# Mutating a minibinder against a bacterial macro domain protein

The target is a bacterial macro domain-containing protein.

Target sequence: MHIEKLEPGEVFVFGANATGAHGAGAARTAYEKFGAVWGQGNGLQGQSYGIDTMSGREVMAREVDVFLDFARQHPELTFLVTPIGCGIAGYTPAEVAPLFGDVPENVVLPEQFTEVLGD

Starting minibinder: QKRKYSRAALEAMIEKVRRDLEELKRSGSISAGPIEAELRYFERLFANRQFDELEAALMGFFAN

Co-folded model of the target and the binder:
């Protein structure tokens, strides 16, 4: 289902672009509800975290690695990952899910990615 | 550089933003201000026939 509310310590992870124009989908939800900052692309923003999915596959892979390192540094937080990159960016879950191959226990992946990873 | 969306498709995407903005203004959404600014930029790019730049901007705007 859609994530409509967050508990304290939960972080909504959304697909972003480099300019921080959070105009639609998960990015607009993050802006309207979870403290995302218009004009900020990647990184922690209130109770949300942006991963740049619009600057090419290599950038997206690095942004996911940075995110996973961040999540490991904050075991007190729970990161709720949306199916980033699978909308207008045009990636499939088969292309994105492998970037999340070794996630800490405080990262919750969407069903679209867990299905690819063999669960 | 080859564009993914036709001029007609880009125009339709701008219209979708315009209609969404109307609803956001009626509801008092905090998204209305920044989205209105983006719409003005899209309209300017379209009027100037900067379709490659417009496509990139609209794709980013709809990213999620």
């Amino acid at each position: 289902m859609h994530i409509e509310k967050l508990e304290p310590g939960e972080v909504f992870v959304f697909g972003a672009n480099a300019t921080g124009a959070h105009g639609a989908g998960a990015a607009r939800t993050a802006y309207e509800k979870f403290g995302a900052v218009w004009g900020q692309g990647n990184g922690l923003q209130g109770q949300s975290y942006g991963i740049d999915t619009m600057s090419g596959r290599e950038v997206m892979a690095r942004e996911v690695d940075v995110f996973l390192d961040f999540a490991r540094q904050h075991p007190e937080l729970t990161f709720l990952v949306t199916p980033i990159g699978c909308g207008i960016a045009g990636y499939t879950p088969a292309e994105v899910a492998p970037l999340f191959g070794d996630v800490p226990e405080n990262v919750v992946l969407p069903e679209q990615f867990t299905e690819v990873l063999g669960d | 550089q080859k564009r993914k969306y036709s001029r007609a498709a880009l125009e339709a995407m701008i219209e979708k933003v315009r209609r969404d903005l109307e609803e956001l203004k009626r509801s008092g959404s905090i998204s209305a201000g920044p989205i209105e600014a983006e719409l003005r930029y899209f309209e300017r790019l379209f009027a100037n026939r900067q379709f490659d730049e417009l496509e990139a901007a609209l794709m980013g705007f709809f990213a999620n």

Every structure and binding effect here is a computer prediction, not a measurement.

## E38F

Q: What does E38F do in the binder's second helix?

A: The design is predicted to bind more weakly. E38 rests against target W38. Phenylalanine could in principle stack on that ring, but the mutant has no reliable bound structure.

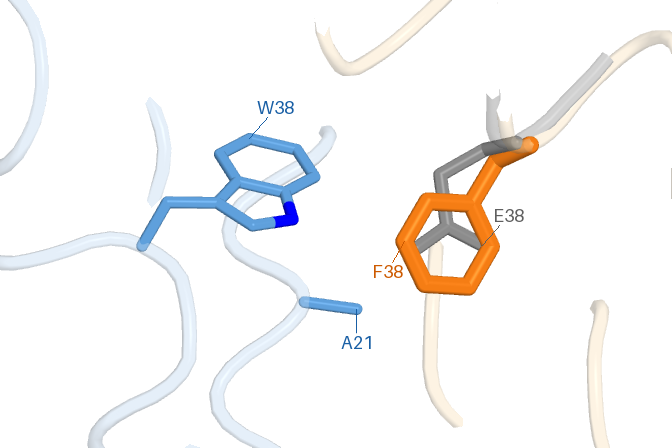
E38F beside target A21 and W38, with the old side chain gray, the new one orange and target residues blue. Only one of the repeated predictions is pictured each time, with dashes for its possible hydrogen bonds; a bond that most other predictions lack is treated as absent in the text.

## M59E and N64D

Q: How do M59E in the third helix and N64D at the C-terminus fare together?

A: They bring a predicted gain, and this design becomes the parent sequence. D64 keeps asparagine's contacts with target G25 and A26, adding a hydrogen bond to the A26 backbone and a main-chain hydrogen bond with G15. Residue 59 leaves target M54 but stays against I88. Aspartate may suit this site because carboxylates readily accept bonds from backbone NH groups, though neither mutation can take sole credit.

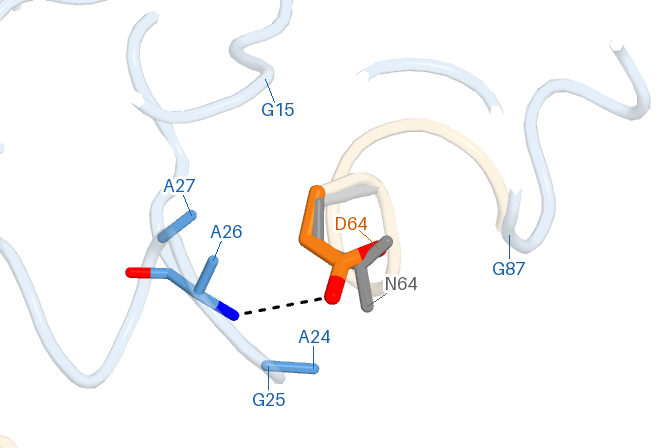
N64D among target G15, A24, G25, A26, A27 and G87.

## Y5V

Q: What about Y5V, in the binder's N-terminal loop?

A: It is a large predicted loss, with no dependable binding mode. Y5 only grazes target I88, so its contacts hardly explain the drop.

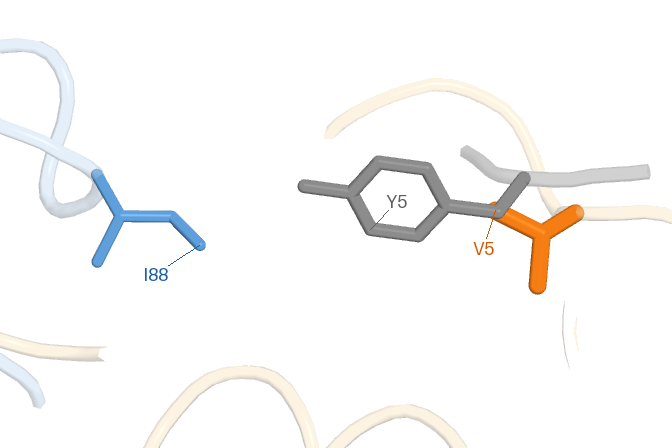
Y5V near target I88.

## L24F

Q: How does the first helix take L24F?

A: The design is a poorer predicted binder. Leucine only brushes target R28 and E32, whereas phenylalanine presses against both. New contacts appear elsewhere, including binder F61 against target W38, but binder S29 and S31 lose their hydrogen bonds to E32. The added packing may not make up for those bonds.

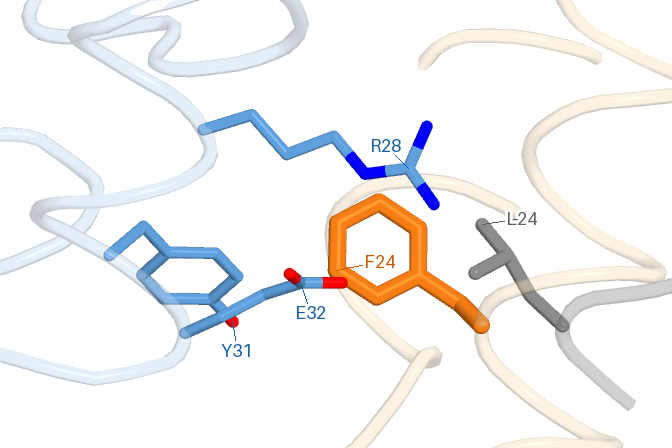
L24F with target R28, Y31 and E32.

## S31T and P34E

Q: What happens with S31T and P34E in the second helix?

A: The pair is computed to be highly unfavorable. In the parent sequence, S31 hydrogen-bonds to target E32, and P34 lies against target Y31 and W38. The mutant cannot be placed with confidence. A charge may suit that aromatic patch poorly, or threonine's methyl group may crowd it.

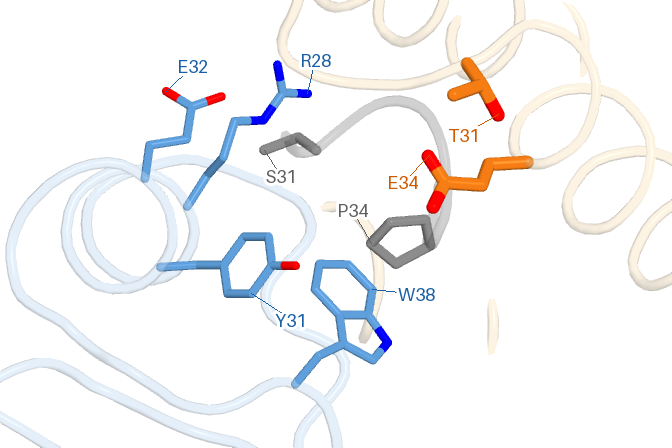
S31T and P34E laid onto the earlier design's pose, with target R28, Y31, E32 and W38.

## E59I and D64N

Q: What comes of pairing E59I with D64N?

A: The design is predicted to bind far more weakly. Both acidic groups go, from E59 beside target I88 and from D64 by the A26 backbone, and no convincing complex emerges. This fits a role for aspartate, but isoleucine may share the blame.

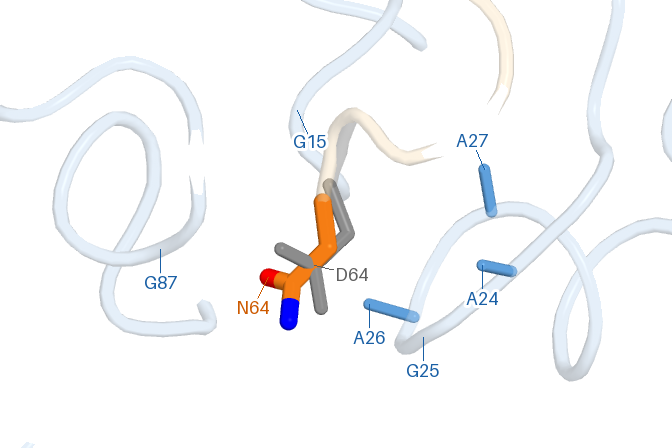
D64N among target G15, A24, G25, A26, A27 and G87.

## E59D and A63G

Q: How do two shorter residues, E59D and A63G, compare with the parent sequence?

A: They give a predicted loss. D59 still touches target I88, while residue 63 trades packing on target M54 for a backbone hydrogen bond with I88. Binder D64 gains hydrogen bonds to target T53 and G85 but loses its bond to G15, and binder F62 leaves target A24 and I88. Glycine's flexibility may let the tail rearrange, although its effect is not isolated.

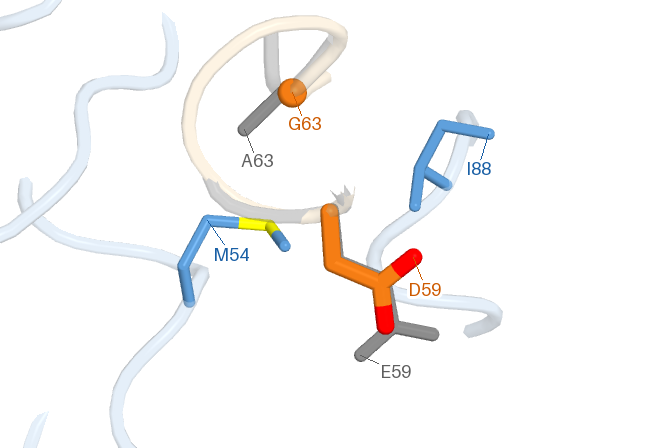
A63G and E59D with target M54 and I88.

## L24M

Q: What does the flexible side chain of L24M do?

A: It is computed to be unfavorable. Methionine turns a glancing contact with target R28 into real packing, so the contacts offer no clear cause. As with phenylalanine, closer contact here brings no predicted benefit.

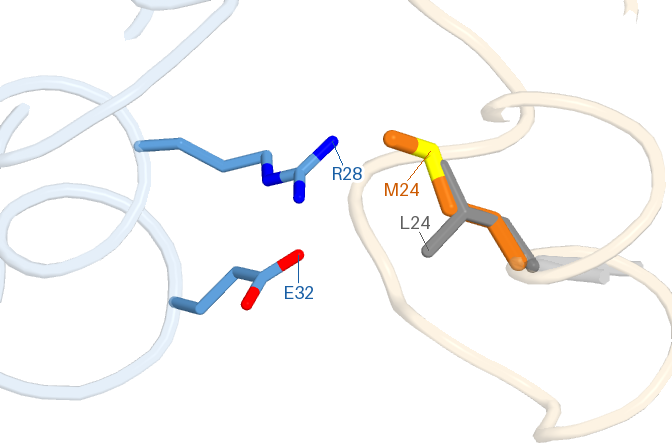
L24M beside target R28 and E32.

## V17A and I30P

Q: What about V17A in the first helix with I30P in the following loop?

A: This is a much poorer predicted binder, with no reliable placement. V17 has no lasting target contact, while I30 leans on target Y31. Proline might distort the loop, or alanine might loosen the binder's own packing.

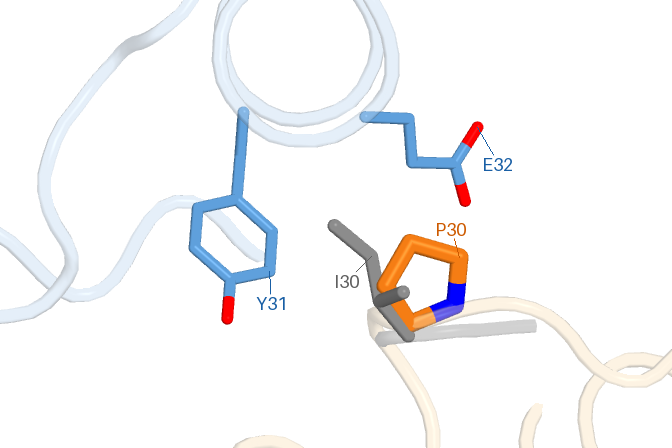
I30P near target Y31 and E32.

## P34I

Q: How does P34I fare in the second helix?

A: It is a large predicted loss. Proline's compact ring sits against target Y31 and W38, and with isoleucine the binding mode becomes uncertain. Prolines often pack well on aromatic rings, so shape may matter more than hydrophobicity, which also fits the design containing P34E.

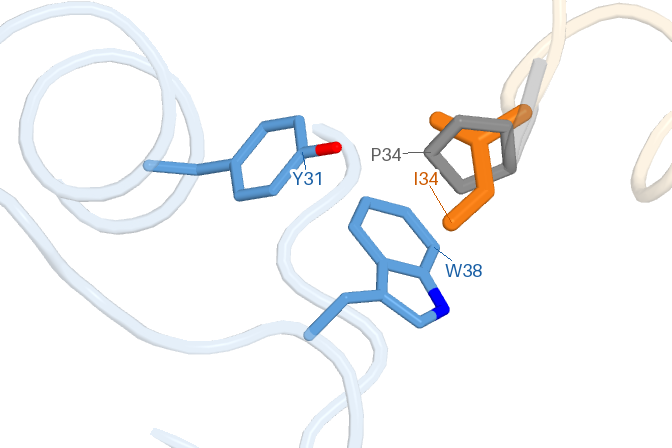
P34I with target Y31 and W38.

## G60A

Q: What does adding a methyl group through G60A do in the third helix?

A: It is predicted to diminish binding. The backbone hydrogen bond to target N17 survives, and alanine adds packing against that residue. The fit may be too snug, but the contacts do not establish this.

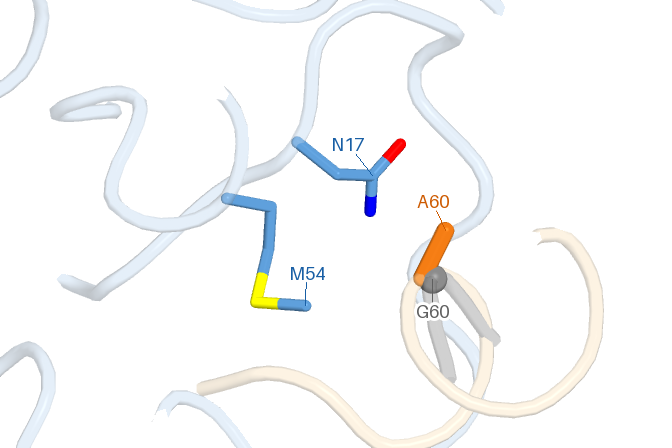
G60A near target N17 and M54.

## F61H

Q: And F61H, one residue along?

A: The design is predicted to bind more tightly and becomes the parent sequence. Like phenylalanine, histidine rests on target G23 and forms main-chain hydrogen bonds with G23 and A24. Elsewhere, binder L24 now packs against target R28, and binder I35 against G23. The smaller, more polar ring may let the binder settle more closely.

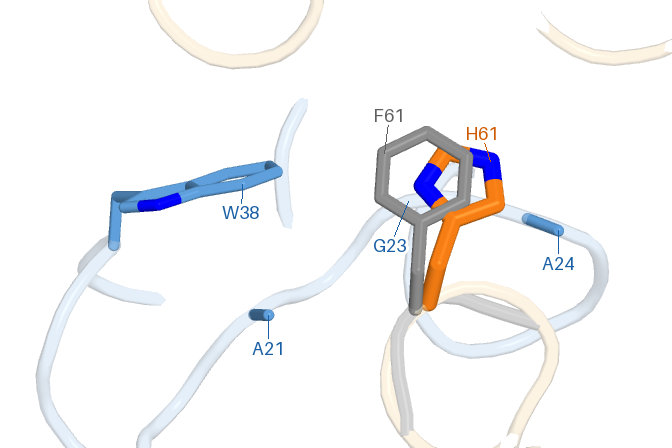
F61H among target A21, G23, A24 and W38.

## Y41R

Q: What is the effect of Y41R in the second helix?

A: It is predicted to boost binding and joins the parent sequence. Neither tyrosine nor arginine touches the target consistently, so direct contacts do not explain the result.

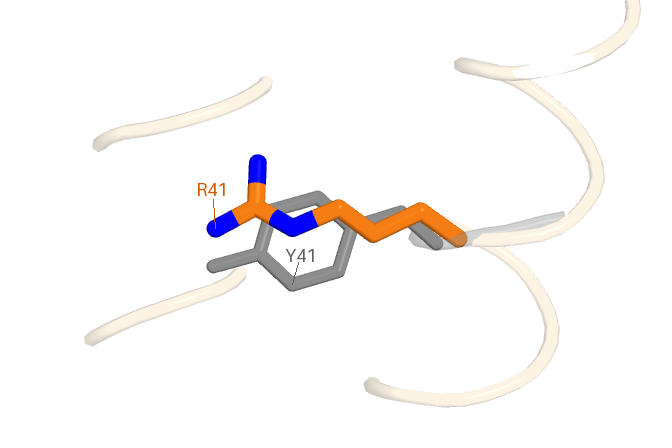
Y41R, with no target residue close enough to draw.

## E59R

Q: What happens when E59R reverses a charge?

A: Predicted binding is about the same, and the parent sequence keeps E59. Arginine retains the contact with target I88, hydrogen-bonds to its backbone and reaches M54. A negative charge therefore seems unnecessary here.

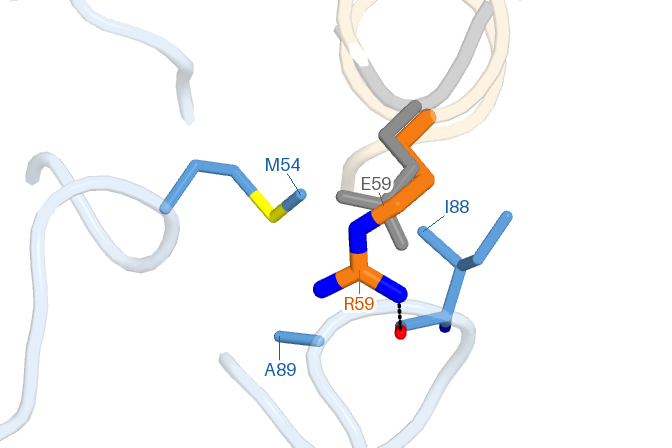
E59R with target M54, I88 and A89.

## Y5F and D64Q

Q: How do Y5F and D64Q, at opposite ends of the binder, fare?

A: Together they are computed to be strongly unfavorable, leaving no trustworthy pose. Y5 only skims target I88, whereas D64 bonds to the backbone of target G15 and A26. That makes D64Q the likelier cause, though this design cannot separate the two.

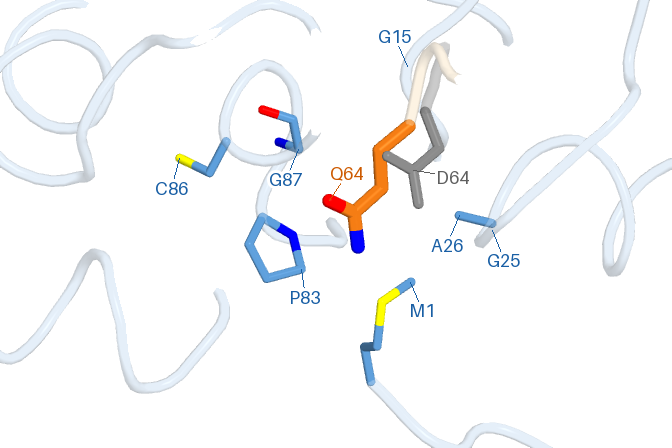
D64Q with target M1, G15, G25, A26, P83, C86 and G87.

## E59A

Q: What does trimming a side chain with E59A do?

A: The design is a poorer predicted binder. Glutamate packs against target I88, but alanine scarcely reaches I88 or M54. Given the neutral result for arginine, length may count for more than charge.

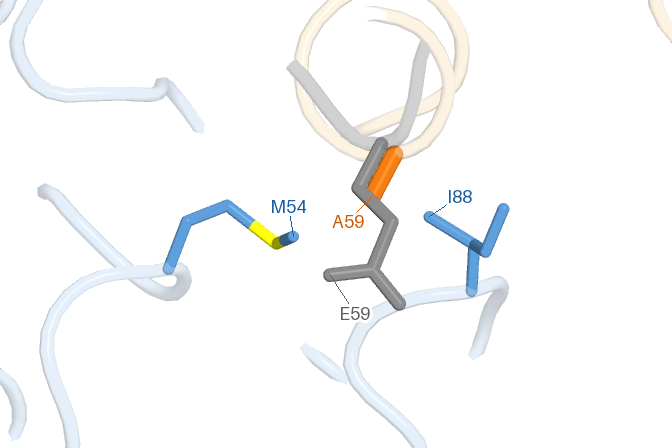
E59A near target M54 and I88.

## D64Q

Q: What does D64Q do alone?

A: It is predicted to diminish binding sharply, even without Y5F. Aspartate nestles against target G25 and A26, while the glutamine design has no well-defined bound position. A longer, neutral side chain probably matches this backbone site poorly.

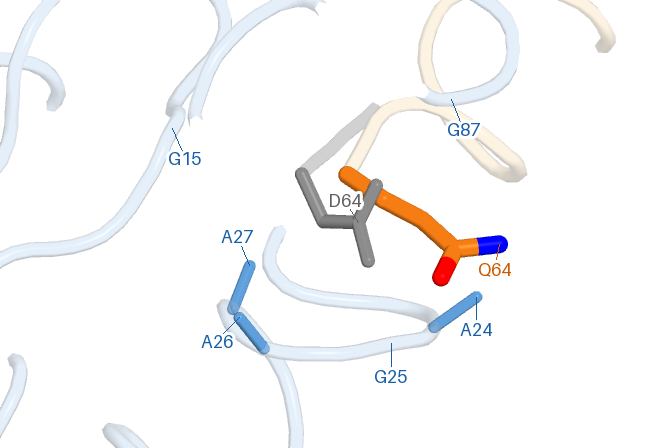
D64Q among target G15, A24, G25, A26, A27 and G87.

## S29K

Q: What about S29K, in the loop between the first two helices?

A: The design is predicted to bind far more weakly. Serine hydrogen-bonds to target E32, but lysine finds no steady partner despite its complementary charge. Binder S31 also loses its bond to E32 and its packing on target R28 and Y31. This site seems to need a short, well-placed hydrogen bond donor.

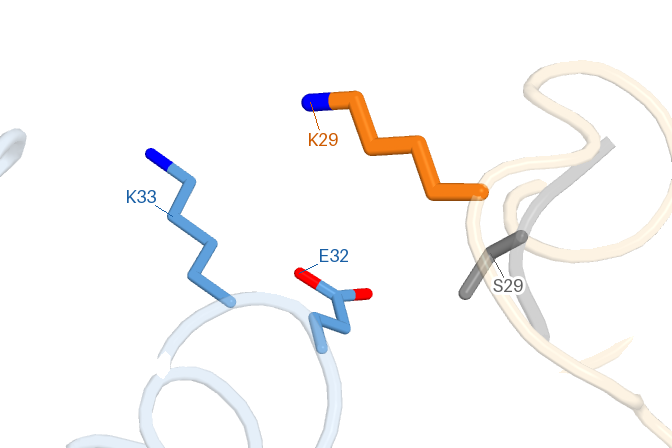
S29K beside target E32 and K33.

## The final design: Y41R, M59E, F61H and N64D

The best design carries these four mutations and is a far better predicted binder than the start, with a confidently modelled interface.

Final sequence: QKRKYSRAALEAMIEKVRRDLEELKRSGSISAGPIEAELRRFERLFANRQFDELEAALEGHFAD

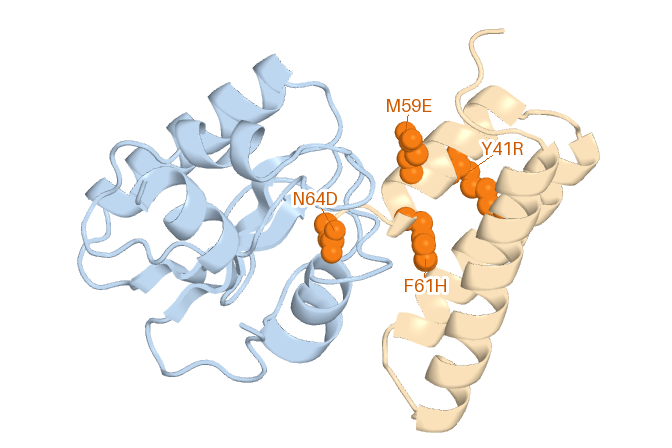
The final complex, with the target pale blue, the binder pale orange and side chains that differ from the start as orange spheres.

## What this target wants from a binder

The predictions favor a binder C-terminus that hydrogen-bonds to the backbone of target G15, G23, A24 and A26. Aspartate is preferred at binder position 64, histidine over phenylalanine at 61, and glycine over alanine at 60. Binder F62 and A63 supply packing against target A24, I88 and M54, while position 59 appears to want a long side chain of either charge that reaches I88.

Around target Y31, E32 and W38, the predictions favor serines at binder positions 29 and 31 to bond with E32, and I30, P34 and E38 against the aromatic rings. The evidence for I30 and S31 is less direct, since each is mutated only in a pair. Leucine is preferred at binder position 24 and, for unclear reasons, arginine at 41.

The clearest single mutations to avoid are S29K, P34I, D64Q and the unexplained Y5V. Extra packing is also no guarantee of improvement: L24F, L24M and G60A all add some, and all are predicted to bind more weakly.